# Tuning a minibinder against a bacterial thioesterase

The target is a bacterial thioesterase, with this sequence: MTKPTTLPDIADYPARVTVPLRYNDTDRQGHVNNAVFVTLLETGRVRLLYSGDKGLSPPGTQFVIANLNLDYVAELDWRYPTEVGSGIAKIGTSSIQFSQMIVQEGKVAGRAETVIVLMDDKTRKATPIPDETRALLRQFALPGMVE

The starting minibinder is: SEVKLRIVITLDKEKGVSVRVEGEPSSEKERRKVKEVLAAVLSAARRDNDPDLAEAAEKALKKLLS

This is the structural model for those sequences.
């Protein structure tokens, strides 16, 4: 199957969360501070990673950002909620590559490619994603996900 | 209307963590966007006790402001 020439719709993302904004998130010009994009993307990933009763990182490990490619497309308006879509494009040995989208009022506000790595807290080195965690992650795969 | 600026975090086994901005911010508005995003990355790295990422984000901020 050839890859589509258009980007996915928010509805095509297996994990979606609605996040309200606050007036305090605005800058001096009345526009939402662009740092909020990073926070929204994180919220989308965290909601996916903790979709059950337990987090997906084993004790003594944590996920850390290894890559973030953020495309700012449009400004956000604090008066309307945002929707963050998240899906997994790749699961490596120790890494997870997400494709994420921020939408507000039917408009794309941002897109991101985000890679996180499972790190052992003591050694500060990448550690393999356990099979149990990998199985749960597959539930959020985008079409064409690679391992 | 499409913004082509990207914040790229690279974890390299030999060089460690780096943070860079792809593209050239050409306006004060674009520079402010990049600064705000980098500041958020720095804040998150400090919250998570990731000193290598925090240092890398701080270096990227200094480079942007020079």
């Amino acid at each position: 199957m050839t890859k589509p020439t258009t980007l996915p719709d928010i509805a095509d993302y297996p994990a979606r969360v609605t996040v309200p904004l606050r007036y305090n998130d605005t800058d001096r010009q009345g526009h939402v501070n662009n740092a909020v994009f990073v926070t929204l993307l994180e919220t989308g990933r965290v909601r996916l990673l903790y979709s059950g009763d337990k987090g997906l990182s084993p004790p003594g490990t944590q996920f850390v950002i290894a890559n973030l490619n953020l495309d700012y497309v449009a400004e956000l308006d604090w008066r309307y909620p945002t929707e963050v879509g998240s899906g997994i494009a790749k699961i490596g040995t120790s890494s997870i590559q997400f494709s994420q989208m921020i939408v507000q009022e039917g408009k794309v506000a941002g897109r991101a490619e985000t890679v996180i790595v499972l790190m052992d807290d003591k050694t500060r080195k990448a550690t393999p994603i356990p099979d149990e965690t990998r199985a749960l992650l597959r539930q959020f795969a985008l079409p064409g996900m690679v391992e | 209307s499409e913004v082509k600026l990207r914040i790229v975090i690279t974890l390299d086994k030999e060089k460690g963590v780096s943070v860079r901005v792809e593209g050239e911010p050409s306006s004060e508005k674009e520079r402010r966007k990049v600064k705000e995003v980098l500041a958020a990355v720095l804040s998150a790295a400090r919250r998570d006790n990731d000193p290598d990422l925090a240092e890398a984000a701080e270096k990227a901020l200094k480079k942007l402001l020079s």

All structures and effects on binding described here are computed predictions, and none has been tested by experiment.

## The N-terminus, first strand and first helix

Can the binder take E2D and V37M without losing predicted affinity? Yes, and it even improves greatly. In the binder's N-terminal loop, E2 sat near the like-charged target D71, whereas the shorter D2 forms a salt bridge with target R111 and rests against V73. On the first helix, M37 keeps valine's contact with target N34 and trades V38 for Y72, whose ring suits a long, flexible, nonpolar partner. Binder K4 also gains backbone pairing with that tyrosine. Either mutation could be responsible, and both enter the working design.

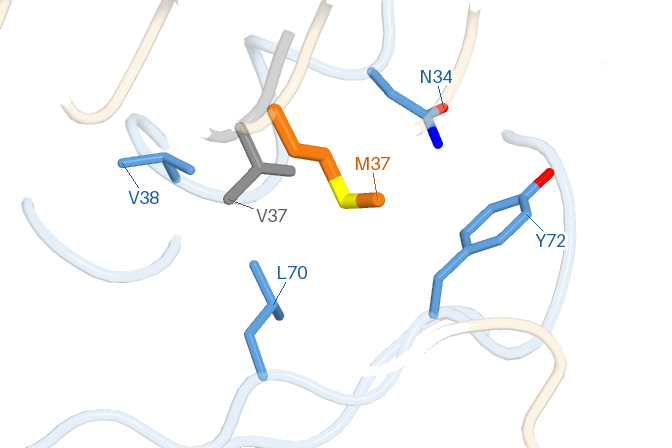
V37M beside target N34, V38, L70 and Y72, with the old side chain gray, the new one orange and target residues blue. Throughout, dashed lines are the polar contacts of just the one model drawn; the discussion ignores those that don't recur across predictions.

How is modelled binding affected by V3L with R6A? Very negatively. Binder V3 lay against target D71, and R6, on the first strand, formed a salt bridge with the same aspartate. Alanine cannot supply that charge, and leucine may be too bulky, but no reliable pose emerges to test either idea. The working design stays as it is.

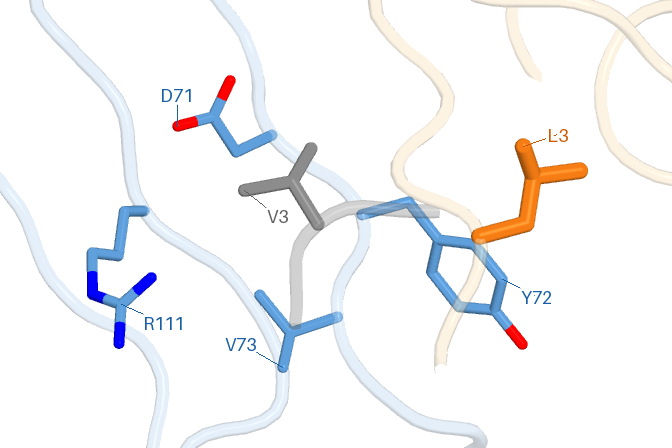
V3L laid onto the earlier pose, near target D71, Y72, V73 and R111.

Imagine a binder that differs from the working design only by V8T, I9V and A44Q. How would its predicted affinity compare? It is higher. On the binder's strand, V8 only grazed the target, while T8 hydrogen-bonds to target N69. V9 gives up isoleucine's packing against target L68 but keeps the backbone hydrogen bonds. On the helix, Q44 reaches target E42 with a hydrogen bond where alanine had no steady contact. The new polar partners plausibly help, and all three mutations are kept.

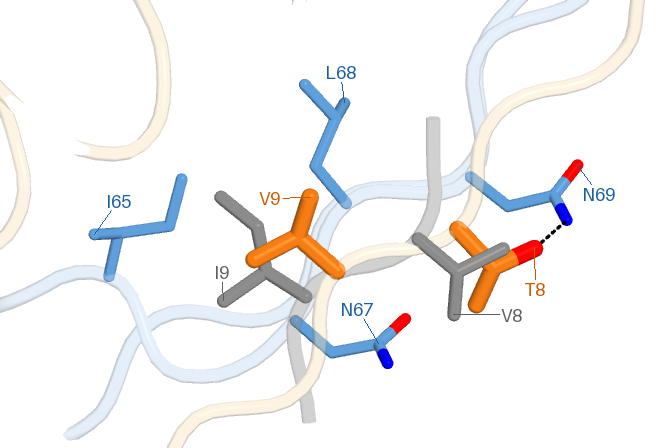
I9V and V8T alongside target I65, N67, L68 and N69.

Do V3Y and M37Q hurt predicted binding? Yes, badly, and the complex can no longer be placed with confidence. Binder M37 nestled against target N34, L70 and Y72, a largely nonpolar patch that may suit an amide poorly. Tyrosine is also much larger than the valine that touched target D71. Either could be at fault, and neither is kept.

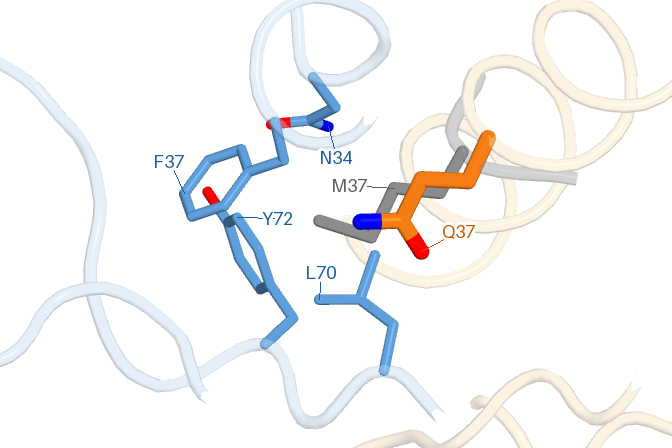
M37Q with target N34, F37, L70 and Y72.

## Helix position 36 and strand position 6

Should we expect R32N and E36N to leave binding intact, or change it? The prediction is a change for the worse. The binder's helix loses the salt bridge from R32 to target D27. N36 hydrogen-bonds to target N33, but gives up the bond that E36 made to the backbone of target N34. Both replacements are shorter, so lost reach is a reasonable explanation. The pair is dropped.

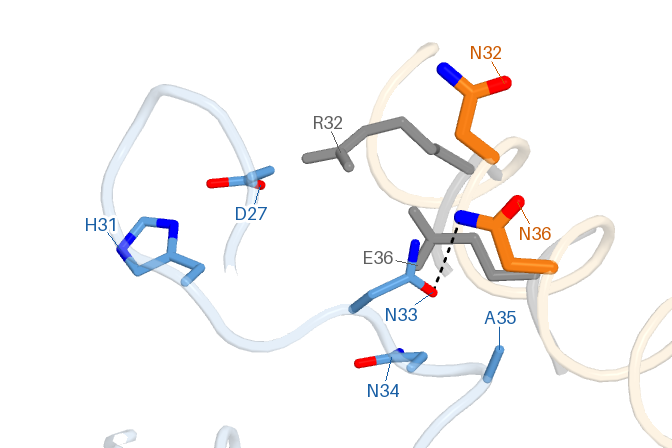
E36N and R32N facing target D27, H31, N33, N34 and A35.

Are R6D and Q44M tolerated in the model? No, predicted affinity falls sharply. Binder R6 lay against target N69 and paired with D71. With a negative charge in its place, the pose shifts, D6 hydrogen-bonds to target N67, and binder D2 and V3 lose their contacts. M44 touches target E42 and I65 but cannot make glutamine's hydrogen bond. Repulsion from target D71 may drive the shift, and the working design is unchanged.

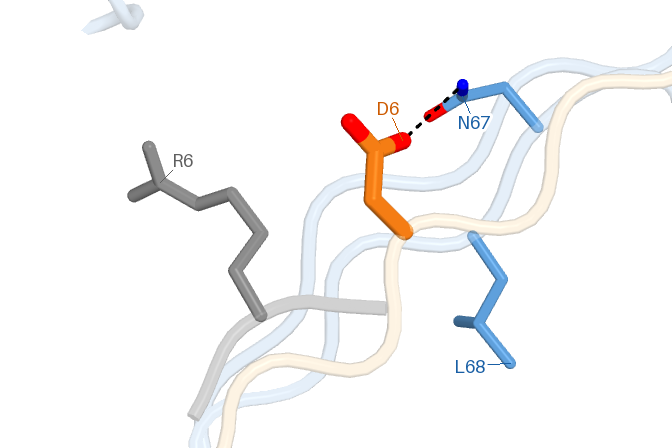
R6D near target N67 and L68, with the old binder laid onto the new pose.

What do R6L and P51E do to computed binding? They weaken it greatly, leaving no dependable pose. Leucine removes the charge that paired with target D71, while P51E replaces a proline in the binder's second helix that touched target R124. Both are discarded. Neutral and acidic replacements for R6 have all fared poorly, which points to the salt bridge, although each came with another mutation.

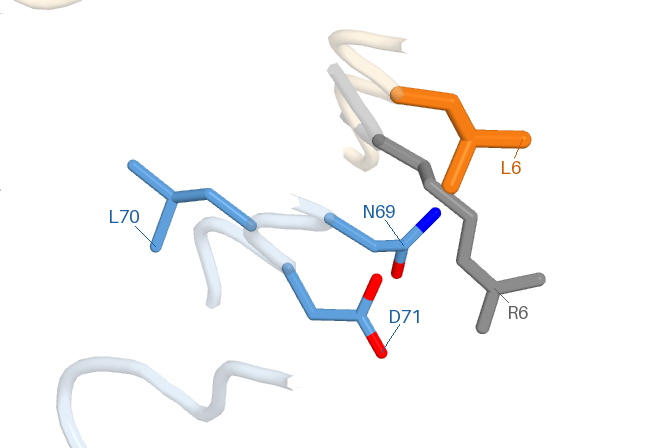
R6L laid onto the earlier pose, beside target N69, L70 and D71.

Suppose only E22A and E36I are introduced. Where would predicted affinity stand? Below that of the working design. Binder position 22, on the second strand, has no steady target contact either way. I36 touches target A35, but the contact with target N33 and the hydrogen bond to the N34 backbone are gone. Losing that bond is the likelier cause, though an indirect effect of E22A remains possible. Neither is adopted.

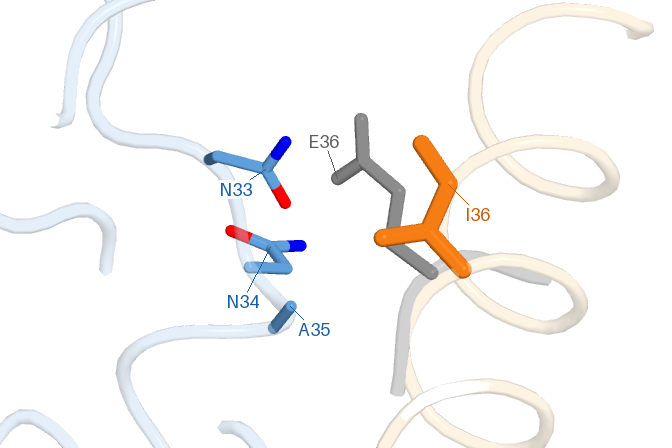
E36I next to target N33, N34 and A35.

## The strand's ends and the surface around target Y72

Do K4T and K13R harm modelled binding? Yes, severely. Binder K4 paired its backbone with target Y72 and lay against Y72 and V73, whereas T4 has no steady contact, and D2 and V3 let go too. In the loop past the strand, K13 hydrogen-bonded to the backbone of target R124, while R13 only brushes V64 and M119. Threonine may offer too little nonpolar surface to hold the strand's end down. The working design keeps both lysines at this step.

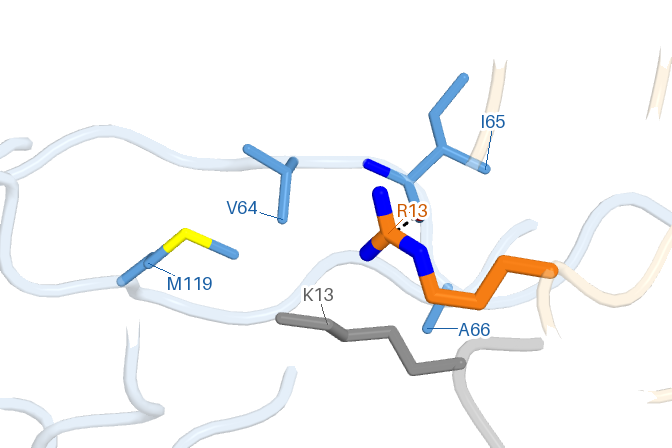
K13R near target V64, I65, A66 and M119, with the old binder laid onto the new pose.

Would K33Q and E36Q leave predicted binding where it is? No, they change it for the better. On the binder's helix, Q33 exchanges a salt bridge with target E75 for hydrogen bonds to both E75 and Y72, and lies against Y72 as well as N34. Binder Q36 keeps the hydrogen bond to the target N34 backbone and now packs against that residue too. Glutamine has glutamate's reach and can both donate and accept hydrogen bonds, which seems to suit this polar surface. Both are carried forward.

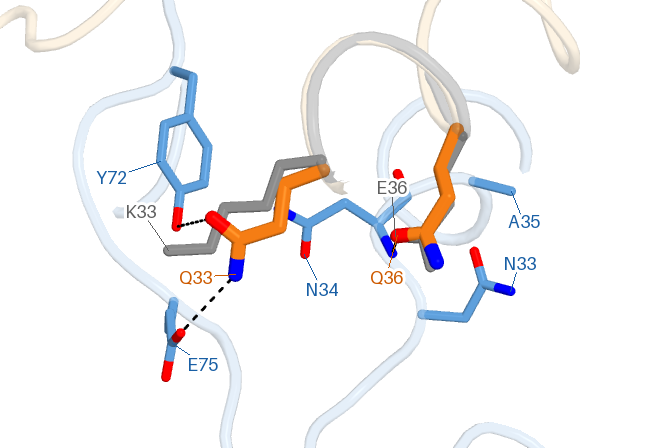
K33Q and E36Q with target N33, N34, A35, Y72 and E75.

Does predicted affinity survive V3L, Q36L and V41N? No, much of it is lost, and the model finds no convincing placement. Besides enlarging the valine beside target D71, this step removes the amide that bonded to the target N34 backbone. It also makes binder position 41 polar where it touched target V38 and L68. Any of these could contribute, and all are set aside.

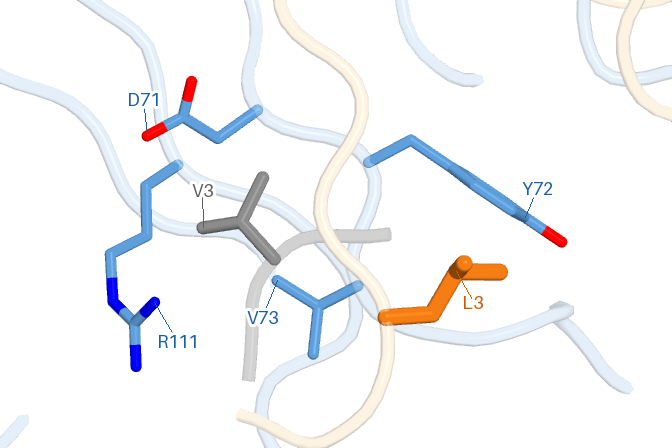
V3L laid onto the earlier pose, with target D71, Y72, V73 and R111.

How does modelled binding respond to K4I and L11R? Positively. Binder I4 preserves lysine's backbone pairing and its packing against target Y72 and V73, suggesting that this site needs nonpolar surface more than charge. At the strand's other end, R11 keeps leucine's contacts with target A66 and adds a hydrogen bond to the I65 backbone. Hydrogen bonds from binder V9 and T10 to target N67 disappear, yet the balance is favorable, and both mutations join the working design.

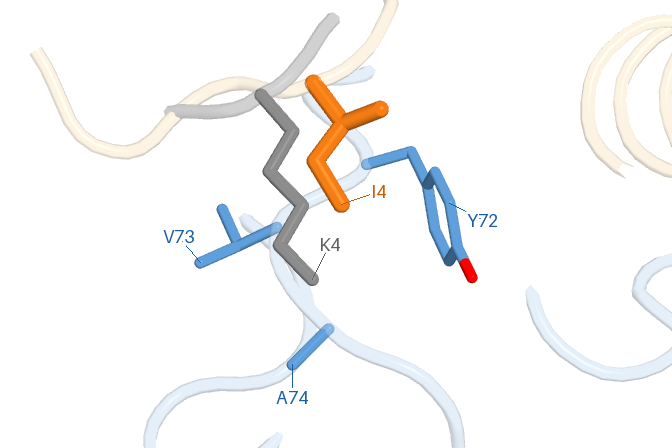
K4I beside target Y72, V73 and A74.

Picture the working design with V3E, I7F and K29N. How would its computed affinity compare? It is far lower. Binder F7 keeps the backbone bond to target L70 and adds packing against L68. However, E3 loses valine's contact with target D71, perhaps through charge repulsion, and binder N29 cannot maintain the salt bridge to target E75. Binder D2 also detaches, and I4 loses its backbone pairing with target Y72. The strand's end appears to fray, and nothing is retained.

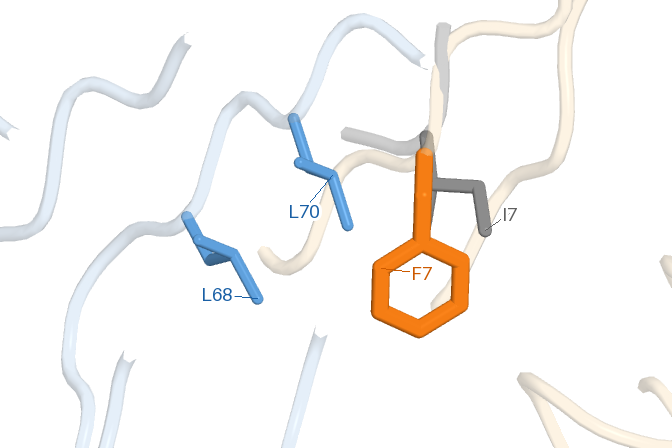
I7F with target L68 and L70.

Do L5W, R6Y and Q33N cost predicted affinity? Yes, a great deal. Binder W5 makes the same contacts with target Y72 as leucine did, but Y6 merely rests against target D71, with no salt bridge. The shorter asparagine at binder position 33 hydrogen-bonds to target N34 and Y72 but no longer reaches E75. Binder M37 also slips off target Y72 toward F37 and L70. The lost bonds to the two acids may explain the drop, and the working design stands.

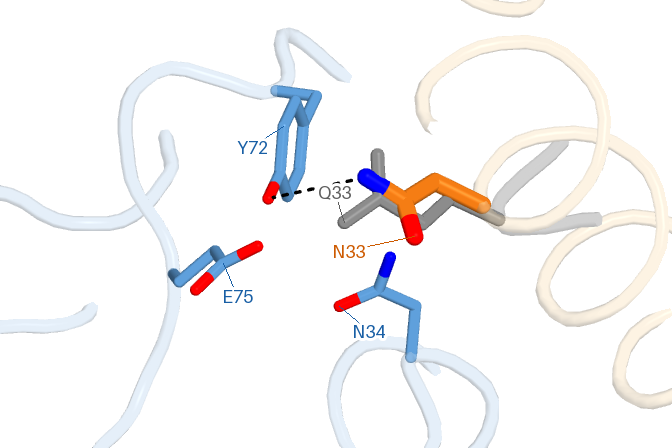
Q33N among target N34, Y72 and E75.

## Around target E42, V38 and V73

Should we expect D48Q and L53R to alter binding? The prediction leaves it about the same. Binder Q48 replaces a like-charge encounter with target E42 by a hydrogen bond, and R53, in the second helix, packs against target I65, which leucine scarcely reached. Both look helpful, so the contacts do not explain the lack of gain. Neither is taken up.

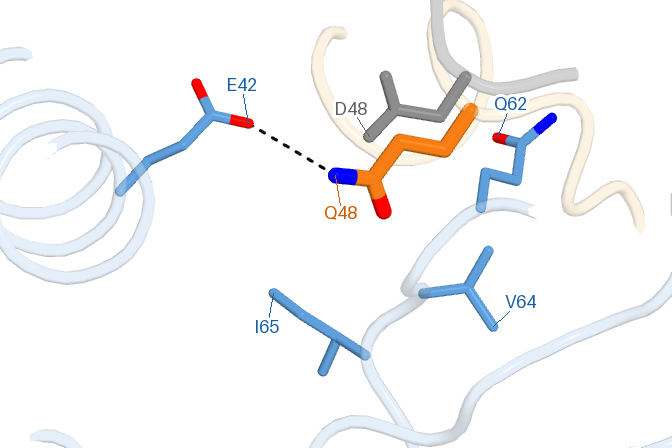
D48Q near target E42, Q62, V64 and I65.

Can D2L, T10L and V41E be accommodated without loss of predicted affinity? No, the loss is large. Binder L2 forfeits the salt bridge to target R111 and hardly touches V73. Binder position 10 only skims target A66 and N67, before and after. E41 still lies against target V38, but brings a charge to a nonpolar contact. The missing salt bridge and the misplaced charge are both plausible causes, and the mutations are dropped.

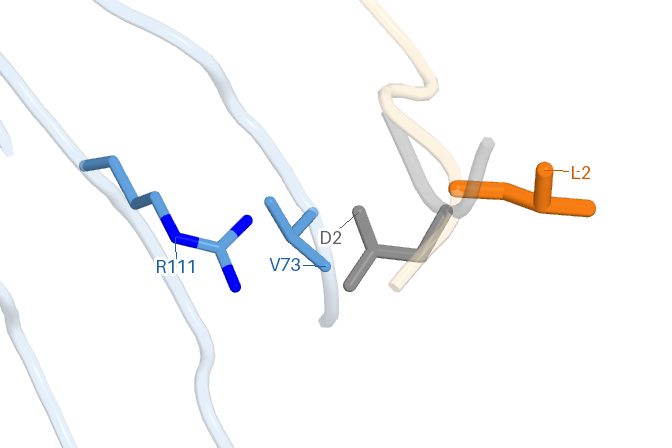
D2L beside target V73 and R111.

## The resulting interface

The best design overall carries E2D, K4I, V8T, I9V, L11R, K33Q, E36Q, V37M and A44Q. It is predicted to bind far better than the start, with a confidently modelled interface.

Its sequence is: SDVILRITVTRDKEKGVSVRVEGEPSSEKERRQVKQMLAAVLSQARRDNDPDLAEAAEKALKKLLS

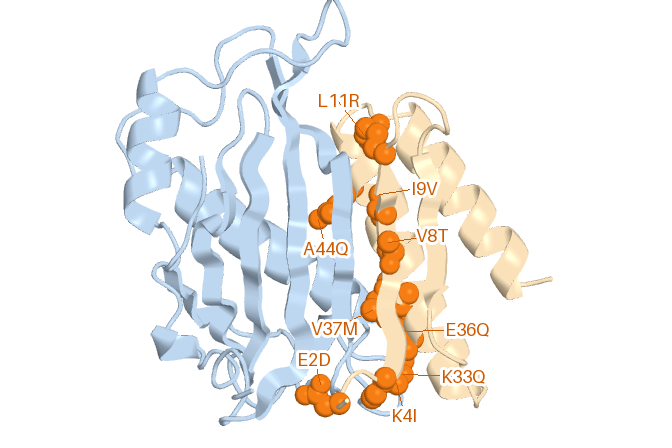
The final complex, with the target pale blue, the binder pale orange and side chains that differ from the start as orange spheres.

What does this target want from a binder? Mutations always came in groups, so preferences at single positions are inferences. The predictions favor a strand whose backbone pairs with target A66, L68, L70 and Y72 through binder positions 11, 9, 7, 5 and 4. They favor securing its N-terminal end with an aspartate at 2 for target R111, a valine at 3, nonpolar surface at 4 and an arginine at 6 for target D71. At the other end, an arginine at 11 can reach the target's I65 backbone.

On the helix, the predictions favor glutamines at 33, 36 and 44, long enough to hydrogen-bond to target Y72 and E75, the N34 backbone and E42, respectively. Nonpolar side chains appear to suit position 37, against target Y72, and position 41, against V38, while K29 and R47 complement target E75 and E42.

The models argue against enlarging or charging position 3, removing the charge at 2 or 6, shortening the side chain at 33 or 36, making 36 nonpolar, and putting polar groups at 37 or 41.